Nanobody substitutions against a bacterial HxlR family regulator

This site on an HxlR family transcriptional regulator poses a problem of mixed chemistry. Positively charged arginines lie close to valines, prolines and aromatic rings, so a binder has to accommodate charge and cover nonpolar surface within one small area.

Target sequence: MHCISYVNCTIGYPGAMPSPGETWPECGVARFLTLLDGPWATLIVRELLHGPLRFSELKDALPGVSAHTLTNRLRRFETYGIVTRSVYAEVPPRVVYELTEVGQGLSVVLDAMNTWALSVPRATGDDAVPLASSCDPAPPVRAV

The binder is a 112-residue nanobody, starting from: EVQLVESGGGLVQAGGSLRLSCVASGITVDELDVAWYRQPPGNERDWVATILESRTNYADSVKGRFTVSRDNAKNTLYLQMNSLEPEDTATYYCWDFERDIWGQGTLVTVSS

A model of the two together, with the target as the first chain:
Amino acid sequence: MHCISYVNCTIGYPGAMPSPGETWPECGVARFLTLLDGPWATLIVRELLHGPLRFSELKDALPGVSAHTLTNRLRRFETYGIVTRSVYAEVPPRVVYELTEVGQGLSVVLDAMNTWALSVPRATGDDAVPLASSCDPAPPVRAV
Amino acid sequence: EVQLVESGGGLVQAGGSLRLSCVASGITVDELDVAWYRQPPGNERDWVATILESRTNYADSVKGRFTVSRDNAKNTLYLQMNSLEPEDTATYYCWDFERDIWGQGTLVTVSS
Repeated sequence: MHCISYVNCTIGYPGAMPSPGETWPECGVARFLTLLDGPWATLIVRELLHGPLRFSELKDALPGVSAHTLTNRLRRFETYGIVTRSVYAEVPPRVVYELTEVGQGLSVVLDAMNTWALSVPRATGDDAVPLASSCDPAPPVRAV
Repeated sequence: EVQLVESGGGLVQAGGSLRLSCVASGITVDELDVAWYRQPPGNERDWVATILESRTNYADSVKGRFTVSRDNAKNTLYLQMNSLEPEDTATYYCWDFERDIWGQGTLVTVSS
């Protein structure tokens, strides 16, 4: 799947099927879904957009997340350069998680998600989705 | 669920040696950063040592006598204690300071 933009994903060359042994071009939308899967990934980013946090502060801000889940998500984010884990040599040591410049770029994505979700017509009756608490405005994305 | 279980405590003569174990479950030990603490009878917990990725730090009172290490095959952290003194008598704990998870502790008694 080849994506020229988020709405213009095409299957590679004419014929639509790759030859045996060839790989499809990477799709940014598909990659995003792989990087930010599950209910906790975007919520972790939302909390870290407010500044650096310790593991316990993240866990307290996300009621219901297990330590195992939070550990795995943060490790994945560190592997992909979305989050840095800083260790300060104190007694006991202090460990802090912070979004990288790449991770800060998700503020624009989360802002767009919020705006779009709030524009979806409200269903009536049993299918109505209750309004969640408001989100703070995302910090400005650094121009590069 | 992340859990830590200490073992290896016991009674030892002054000048002797003892090795404590901290077995981890729910997380691999190569990803685990741990502090060893000890609580002497009737006192507060005192810091002993930290193992942080590949770095180790020790309290001045134990430096040169105590060594921390990892055994990835057994998913275990060790505290090797040499040249033990009666002042080393305490309950020893391993603590995942990032996740705030403590073991139950293991008692070490050093007789004079």

Every structure and outcome described here is a computational prediction, with nothing measured. Residues are numbered sequentially along each chain, without an antibody numbering scheme. Each trial alters the parent, the best design so far, which is replaced only when a variant ranks higher.

1. What follows from R55S in CDR2 and E98S in CDR3? The variant ranks higher and becomes the parent. Binder position 55 makes no lasting contact as either residue. Binder Glu98 lies against the target's Phe55, Val95 and Tyr97, forming a salt bridge with Arg85 and a hydrogen bond with Tyr97, whereas serine keeps only Val95. The binder's Glu53 also loses its bridge to Arg85, while its Trp95 gains the target's Pro93. The lost contacts do not explain the improvement, and neither substitution can be credited alone.

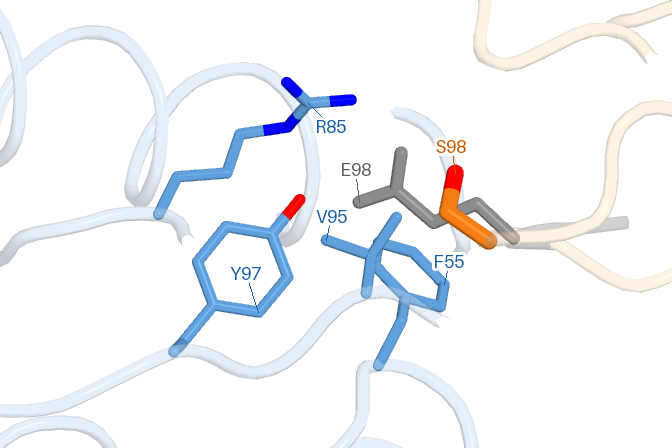
E98S beside the target's Phe55, Arg85, Val95 and Tyr97, with the old side chain in gray, the new one in orange and target residues in blue. In every panel, a dashed line is a polar contact in that particular model; the discussion ignores those that don't recur across predictions.

2. How does the design fare with G26Y in CDR1 and F97V in CDR3? It ranks far lower. In the parent, binder Gly26 only grazes the target's His68, while binder Phe97 spreads across Val87, Pro93, Arg94 and Val95. The variant has no reliable modelled pose. Valine may be too short to cover that patch, though tyrosine could also disturb CDR1.

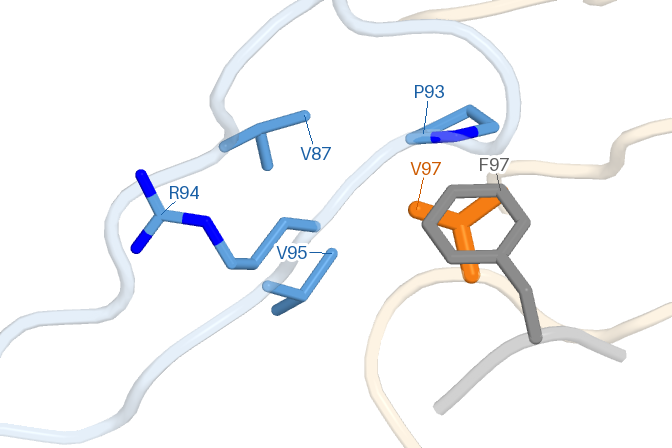
F97V with the target's Val87, Pro93, Arg94 and Val95.

3. What is the effect of N57Y in CDR2 with F97I? The pair is predicted to be very harmful. Binder Asn57 hardly reaches the target's Ala89, so Phe97 has more contact to lose. No dependable pose emerges, but isoleucine's branched chain is plausibly a poor replacement for a flat ring.

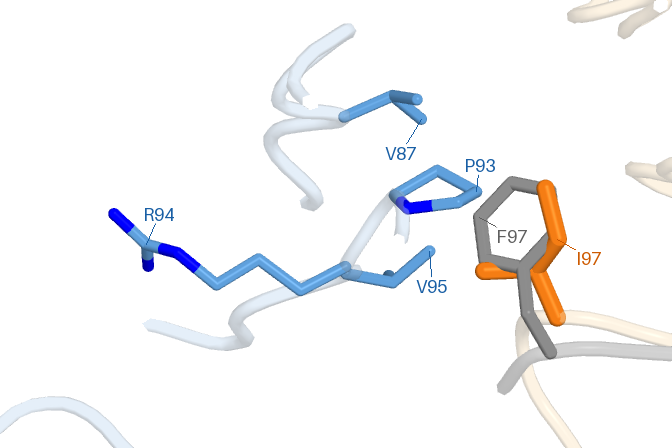
F97I, laid onto the parent's pose, with the target's Val87, Pro93, Arg94 and Val95.

4. What do I27N in CDR1 and T50F in CDR2 do? Together they are predicted to strengthen binding, and both are carried forward. Binder Ile27 merely brushes the target's Thr71, while asparagine hydrogen-bonds to His68 and Asn72 and rests against His68 and Thr71. Binder position 50 meets the target's Pro93 before and after. The pose shifts, bringing binder Val2 onto the target's Ala67 and the Gly26 backbone into a hydrogen bond with His68, although binder Trp95 leaves Pro93. An amide probably suits this polar stretch of helix, but its effect is not isolated.

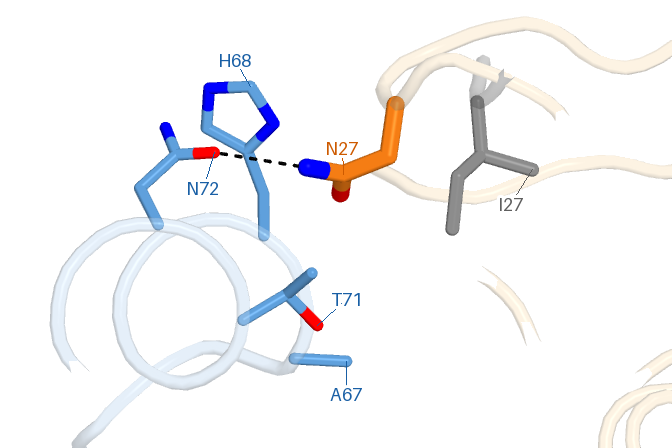
I27N with the target's Ala67, His68, Thr71 and Asn72.

5. Where do the reversions N27I and S98E leave the design? It ranks much lower. Binder Glu98 recovers its contacts with the target's Phe55, Arg85, Val95 and Tyr97, but Ile27 cannot make the side-chain hydrogen bonds to His68 and Asn72. The binder's Val2 also leaves the target's Ala67, and its Phe97 leaves Pro92. Losing the hold on the helix may outweigh the regained salt bridge.

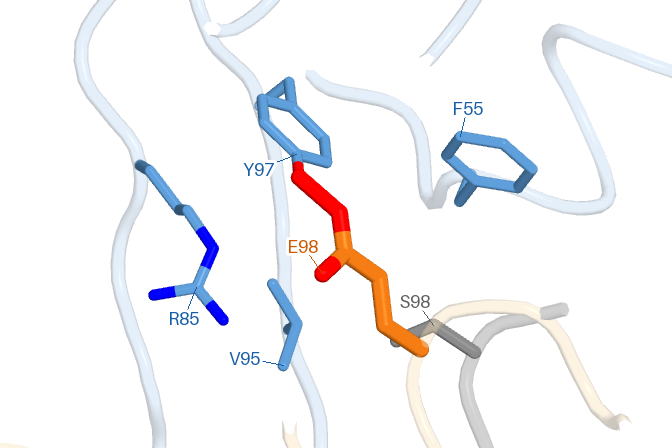
S98E with the target's Phe55, Arg85, Val95 and Tyr97.

6. How does N27F combine with F97Y? Binding is predicted to weaken sharply. Binder Phe27 touches the target's Thr71 but gives up His68 and Asn72. At binder position 97, the ring moves from the target's Pro92 and Pro93 to Pro93 and Val95. The missing hydrogen bonds are a likely cost, and a hydroxyl near nonpolar surface may be another.

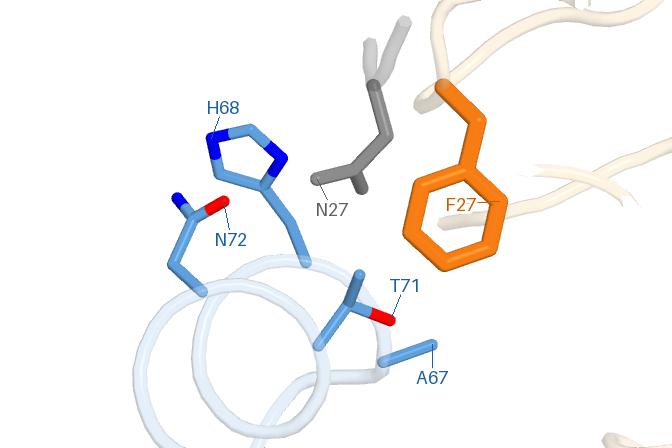
N27F with the target's Ala67, His68, Thr71 and Asn72.

7. What happens with E53V in CDR2 and S98L? The variant falls far below the parent. Binder Glu53 sits at the fringe of the target's Arg85 and Val87, and binder Ser98 at the fringe of Phe55, Ser56 and Val95. Such faint contacts do not account for the drop, and the variant cannot be placed reliably. Two greasier side chains may be unwelcome near an arginine.

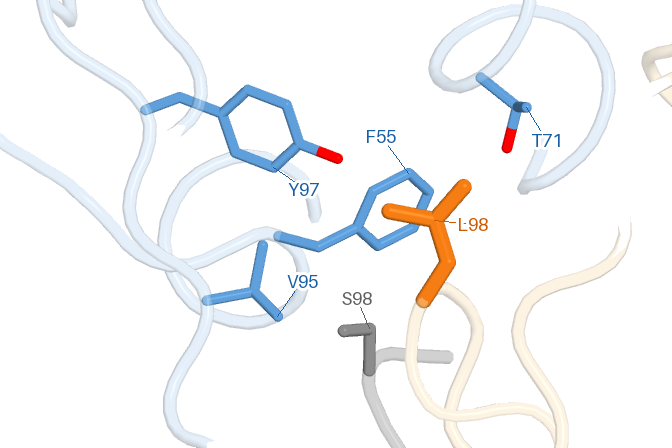
S98L, laid onto the parent's pose, with the target's Phe55, Thr71, Val95 and Tyr97.

8. What comes of pairing N27F with S98G? The combination is predicted to be strongly harmful, and its pose is uncertain. Phenylalanine again removes the binder amide that bonds to the target's His68 and Asn72. Glycine sacrifices little direct contact, although it could make CDR3 more flexible.

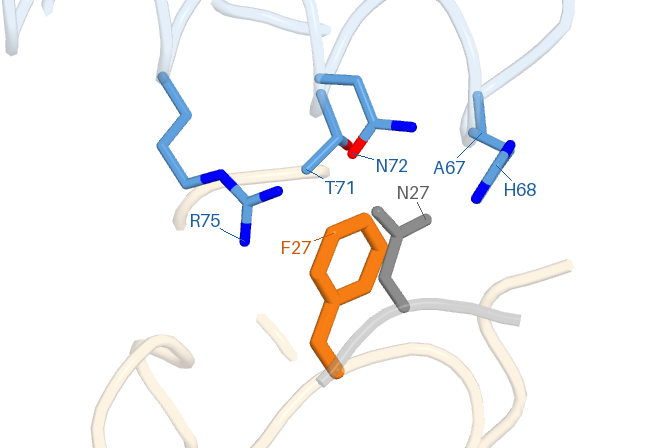
N27F with the target's Ala67, His68, Thr71, Asn72 and Arg75.

9. How do F50E and S98W affect the design? It ranks far lower, with no trustworthy pose. Glutamate introduces a charge where binder Phe50 lies on the target's Pro93, which offers no charged partner. Tryptophan adds considerable bulk where binder Ser98 skims the target's Phe55 and Val95. Either could be responsible.

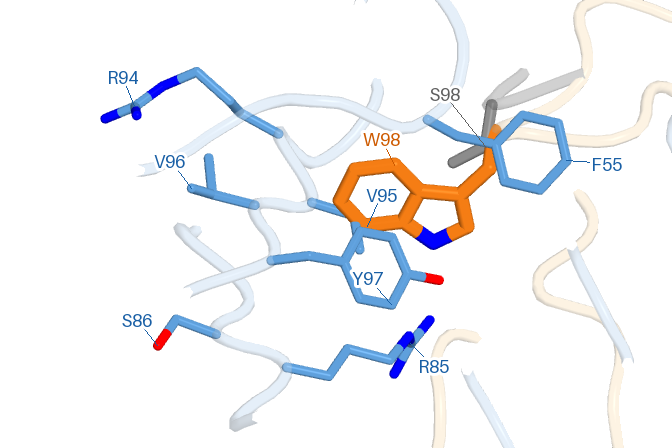
S98W, laid onto the parent's pose, with the target's Phe55, Arg85, Ser86, Arg94, Val95, Val96 and Tyr97.

10. What is the result of F50W with S98M? Predicted binding is much weaker, and the binder finds no settled position. Tryptophan enlarges the binder ring that meets the target's Pro93, and methionine replaces a small polar residue near Phe55 and Val95. Extra hydrophobic bulk appears unhelpful in at least one of these places.

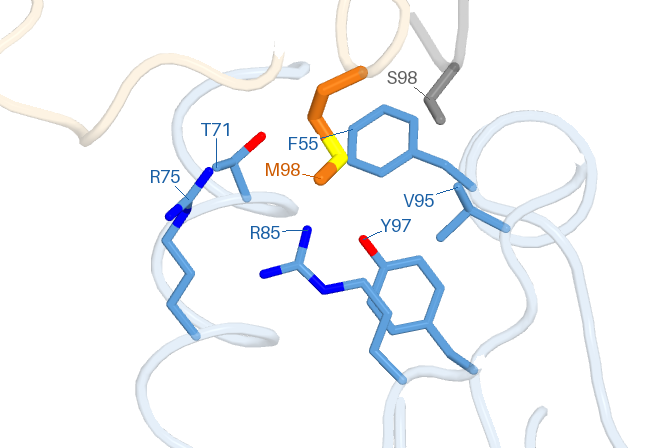
S98M with the target's Phe55, Thr71, Arg75, Arg85, Val95 and Tyr97.

11. How does a variant with G26K and F50M compare? It ranks far beneath the parent and lacks a credible pose. Binder Gly26 hydrogen-bonds to the target's His68 through its backbone, perhaps in a conformation that lysine adopts less readily. Methionine also changes the surface presented to the target's Pro93, so the cause remains open.

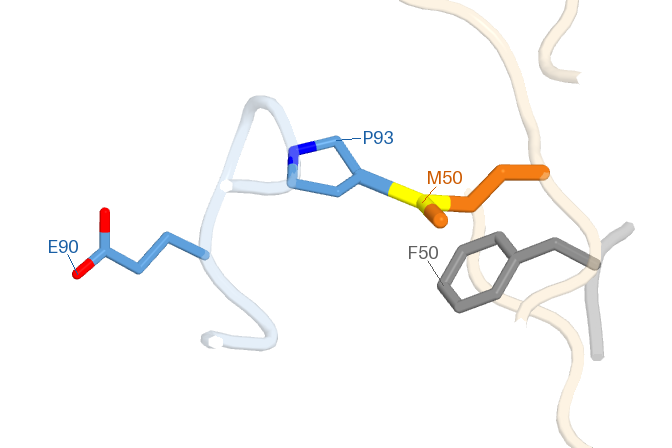
F50M with the target's Glu90 and Pro93.

12. What do N27I and D33Y, both in CDR1, bring about? They are predicted to weaken binding greatly. Isoleucine removes the binder's side-chain hydrogen bonds to the target's His68 and Asn72, and tyrosine removes the salt bridge from binder Asp33 to Arg85. No pose is well supported, possibly because two polar anchors disappear together.

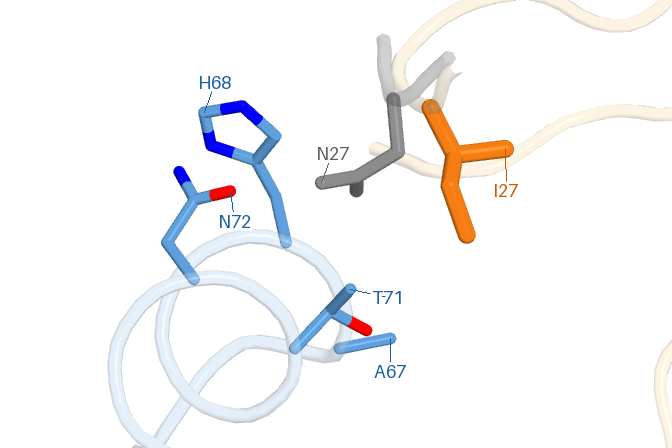
N27I with the target's Ala67, His68, Thr71 and Asn72.

13. What follows from D33L, F50T and S98E together? The set is predicted to be helpful, and this variant becomes the parent. Binder position 33 trades its bridge to the target's Arg85 for leucine's nonpolar contact with Val87. Binder Glu98 now bridges both Arg75 and Arg85, lies against Val95 and Tyr97, and hydrogen-bonds to Tyr97. Binder Thr50 keeps the contact with Pro93. As the pose shifts, the binder's Phe97 gains the target's Val87 and Arg94 and its Trp95 regains Pro93, while its Val2, Gly26 and Asn27 lose contacts around His68. In trials 1 and 5, designs with both Asp33 and Glu98 rank lower, so the two acids may compete near Arg85, a conflict that leucine would relieve.

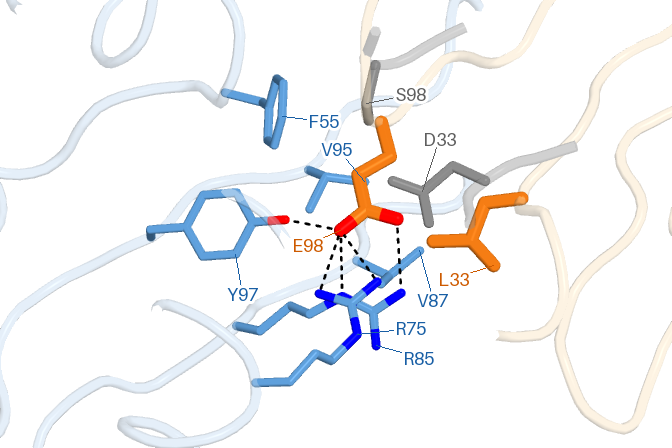
S98E and D33L with the target's Phe55, Arg75, Arg85, Val87, Val95 and Tyr97.

14. How does the design respond to F97W and E98W? It ranks much lower, and its placement is unresolved. Tryptophan at binder position 98 cannot form salt bridges with the target's Arg75 and Arg85. At binder position 97, the larger ring may not fit the patch formed by Val87, Pro93, Arg94 and Val95.

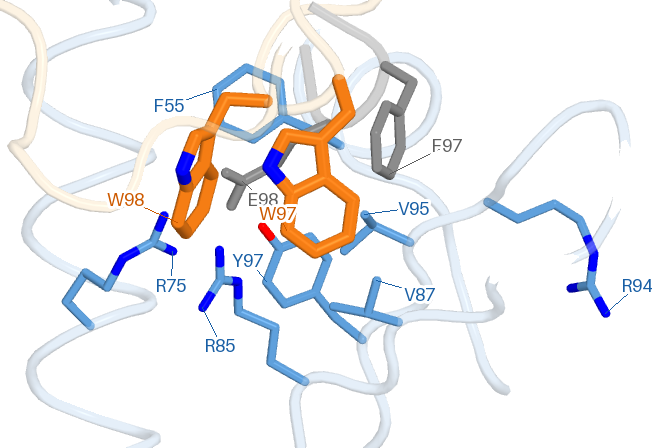
E98W and F97W, laid onto the parent's pose, with the target's Phe55, Arg75, Arg85, Val87, Arg94, Val95 and Tyr97.

15. What is the effect of V29A and L33N in CDR1 with E98D? The trio is predicted to be very harmful and yields no reliable pose. Binder Val29 has no persistent target contact. Asparagine puts a polar group where binder Leu33 meets the target's Val87. Aspartate keeps the charge of binder Glu98 but is one carbon shorter, perhaps too short to reach both Arg75 and Arg85.

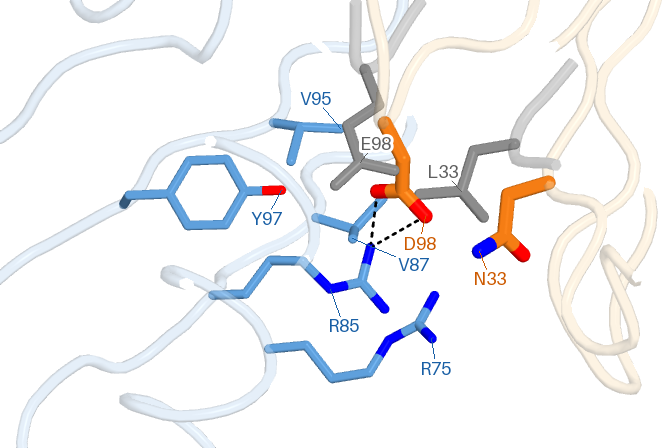
E98D and L33N with the target's Arg75, Arg85, Val87, Val95 and Tyr97.

16. What happens when N27A, F97Y and R99A are combined? Predicted binding weakens considerably. Binder Ala27 loses the target's His68, and the new tyrosine keeps Val87, Pro93 and Val95 but loses Arg94. In CDR3, binder Ala99 still touches the target's Phe55 but drops the hydrogen bond to Thr71. Binder Leu33 also slides from Val87 to Arg85. Removing Arg99 should ease repulsion from the target's nearby Arg75, and the binder's Glu31 backbone gains a hydrogen bond to that arginine, yet the losses apparently dominate.

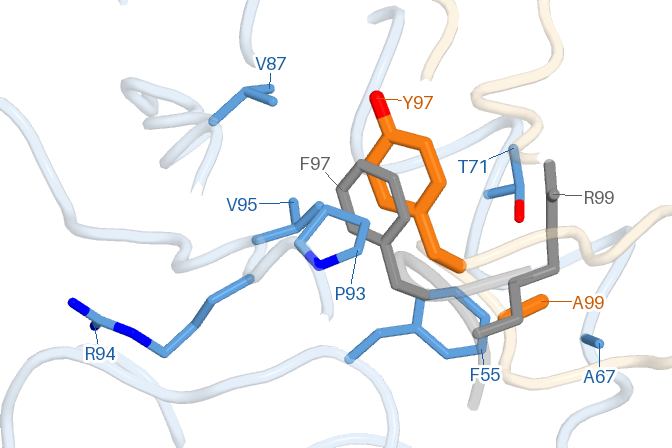
F97Y and R99A with the target's Phe55, Ala67, Thr71, Val87, Pro93, Arg94 and Val95.

17. Where do V29H and F97W place the design? It ranks far lower, with no convincing pose. Since binder Val29 makes no regular contact, suspicion falls on the enlarged ring facing the target's Val87, Pro93, Arg94 and Val95. Histidine could nevertheless alter the shape of CDR1.

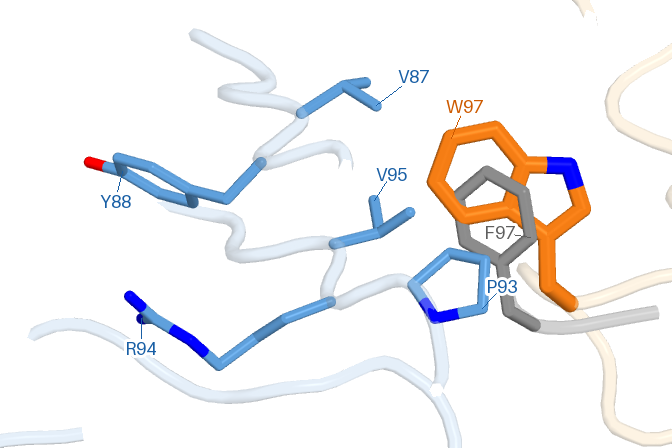
F97W with the target's Val87, Tyr88, Pro93, Arg94 and Val95.

The best design overall comes from trial 13. It ranks far higher than the starting nanobody, from which it differs by I27N, D33L and R55S, and its modelled interface carries moderate confidence.

Final sequence: EVQLVESGGGLVQAGGSLRLSCVASGNTVDELLVAWYRQPPGNERDWVATILESSTNYADSVKGRFTVSRDNAKNTLYLQMNSLEPEDTATYYCWDFERDIWGQGTLVTVSS

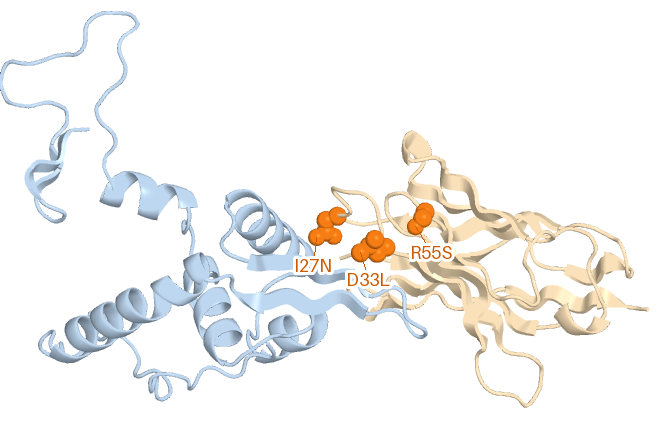
The whole final complex, with the target in pale blue, the binder in pale orange and side chains that differ from the start as orange spheres.

What does this target want from a binder? The predictions favor nonpolar cover over its strands and the loop between them. Binder Phe97 is central, lying across the target's Val87, Pro93, Arg94 and Val95. Around it, the binder's Leu33 meets Val87, its framework Trp47 meets Val91, its Thr50 meets Pro93, and its Trp95 meets Pro92 and Pro93.

For the charged and polar surface, the predictions favor glutamate at binder position 98, reaching the target's Arg75, Arg85 and Tyr97, when position 33 is leucine. They also favor a small amide, Asn27, beside the target's His68. Binder Arg99 contacts the target's Phe55 and Thr71, though it sits close to the like charge of Arg75.

The predictions disfavor replacing the binder's Phe97, putting nonpolar residues at position 27 or bulky hydrophobic ones at 98, and possibly pairing Asp33 with Glu98. Because every trial combines substitutions, these preferences are inferred from recurring patterns.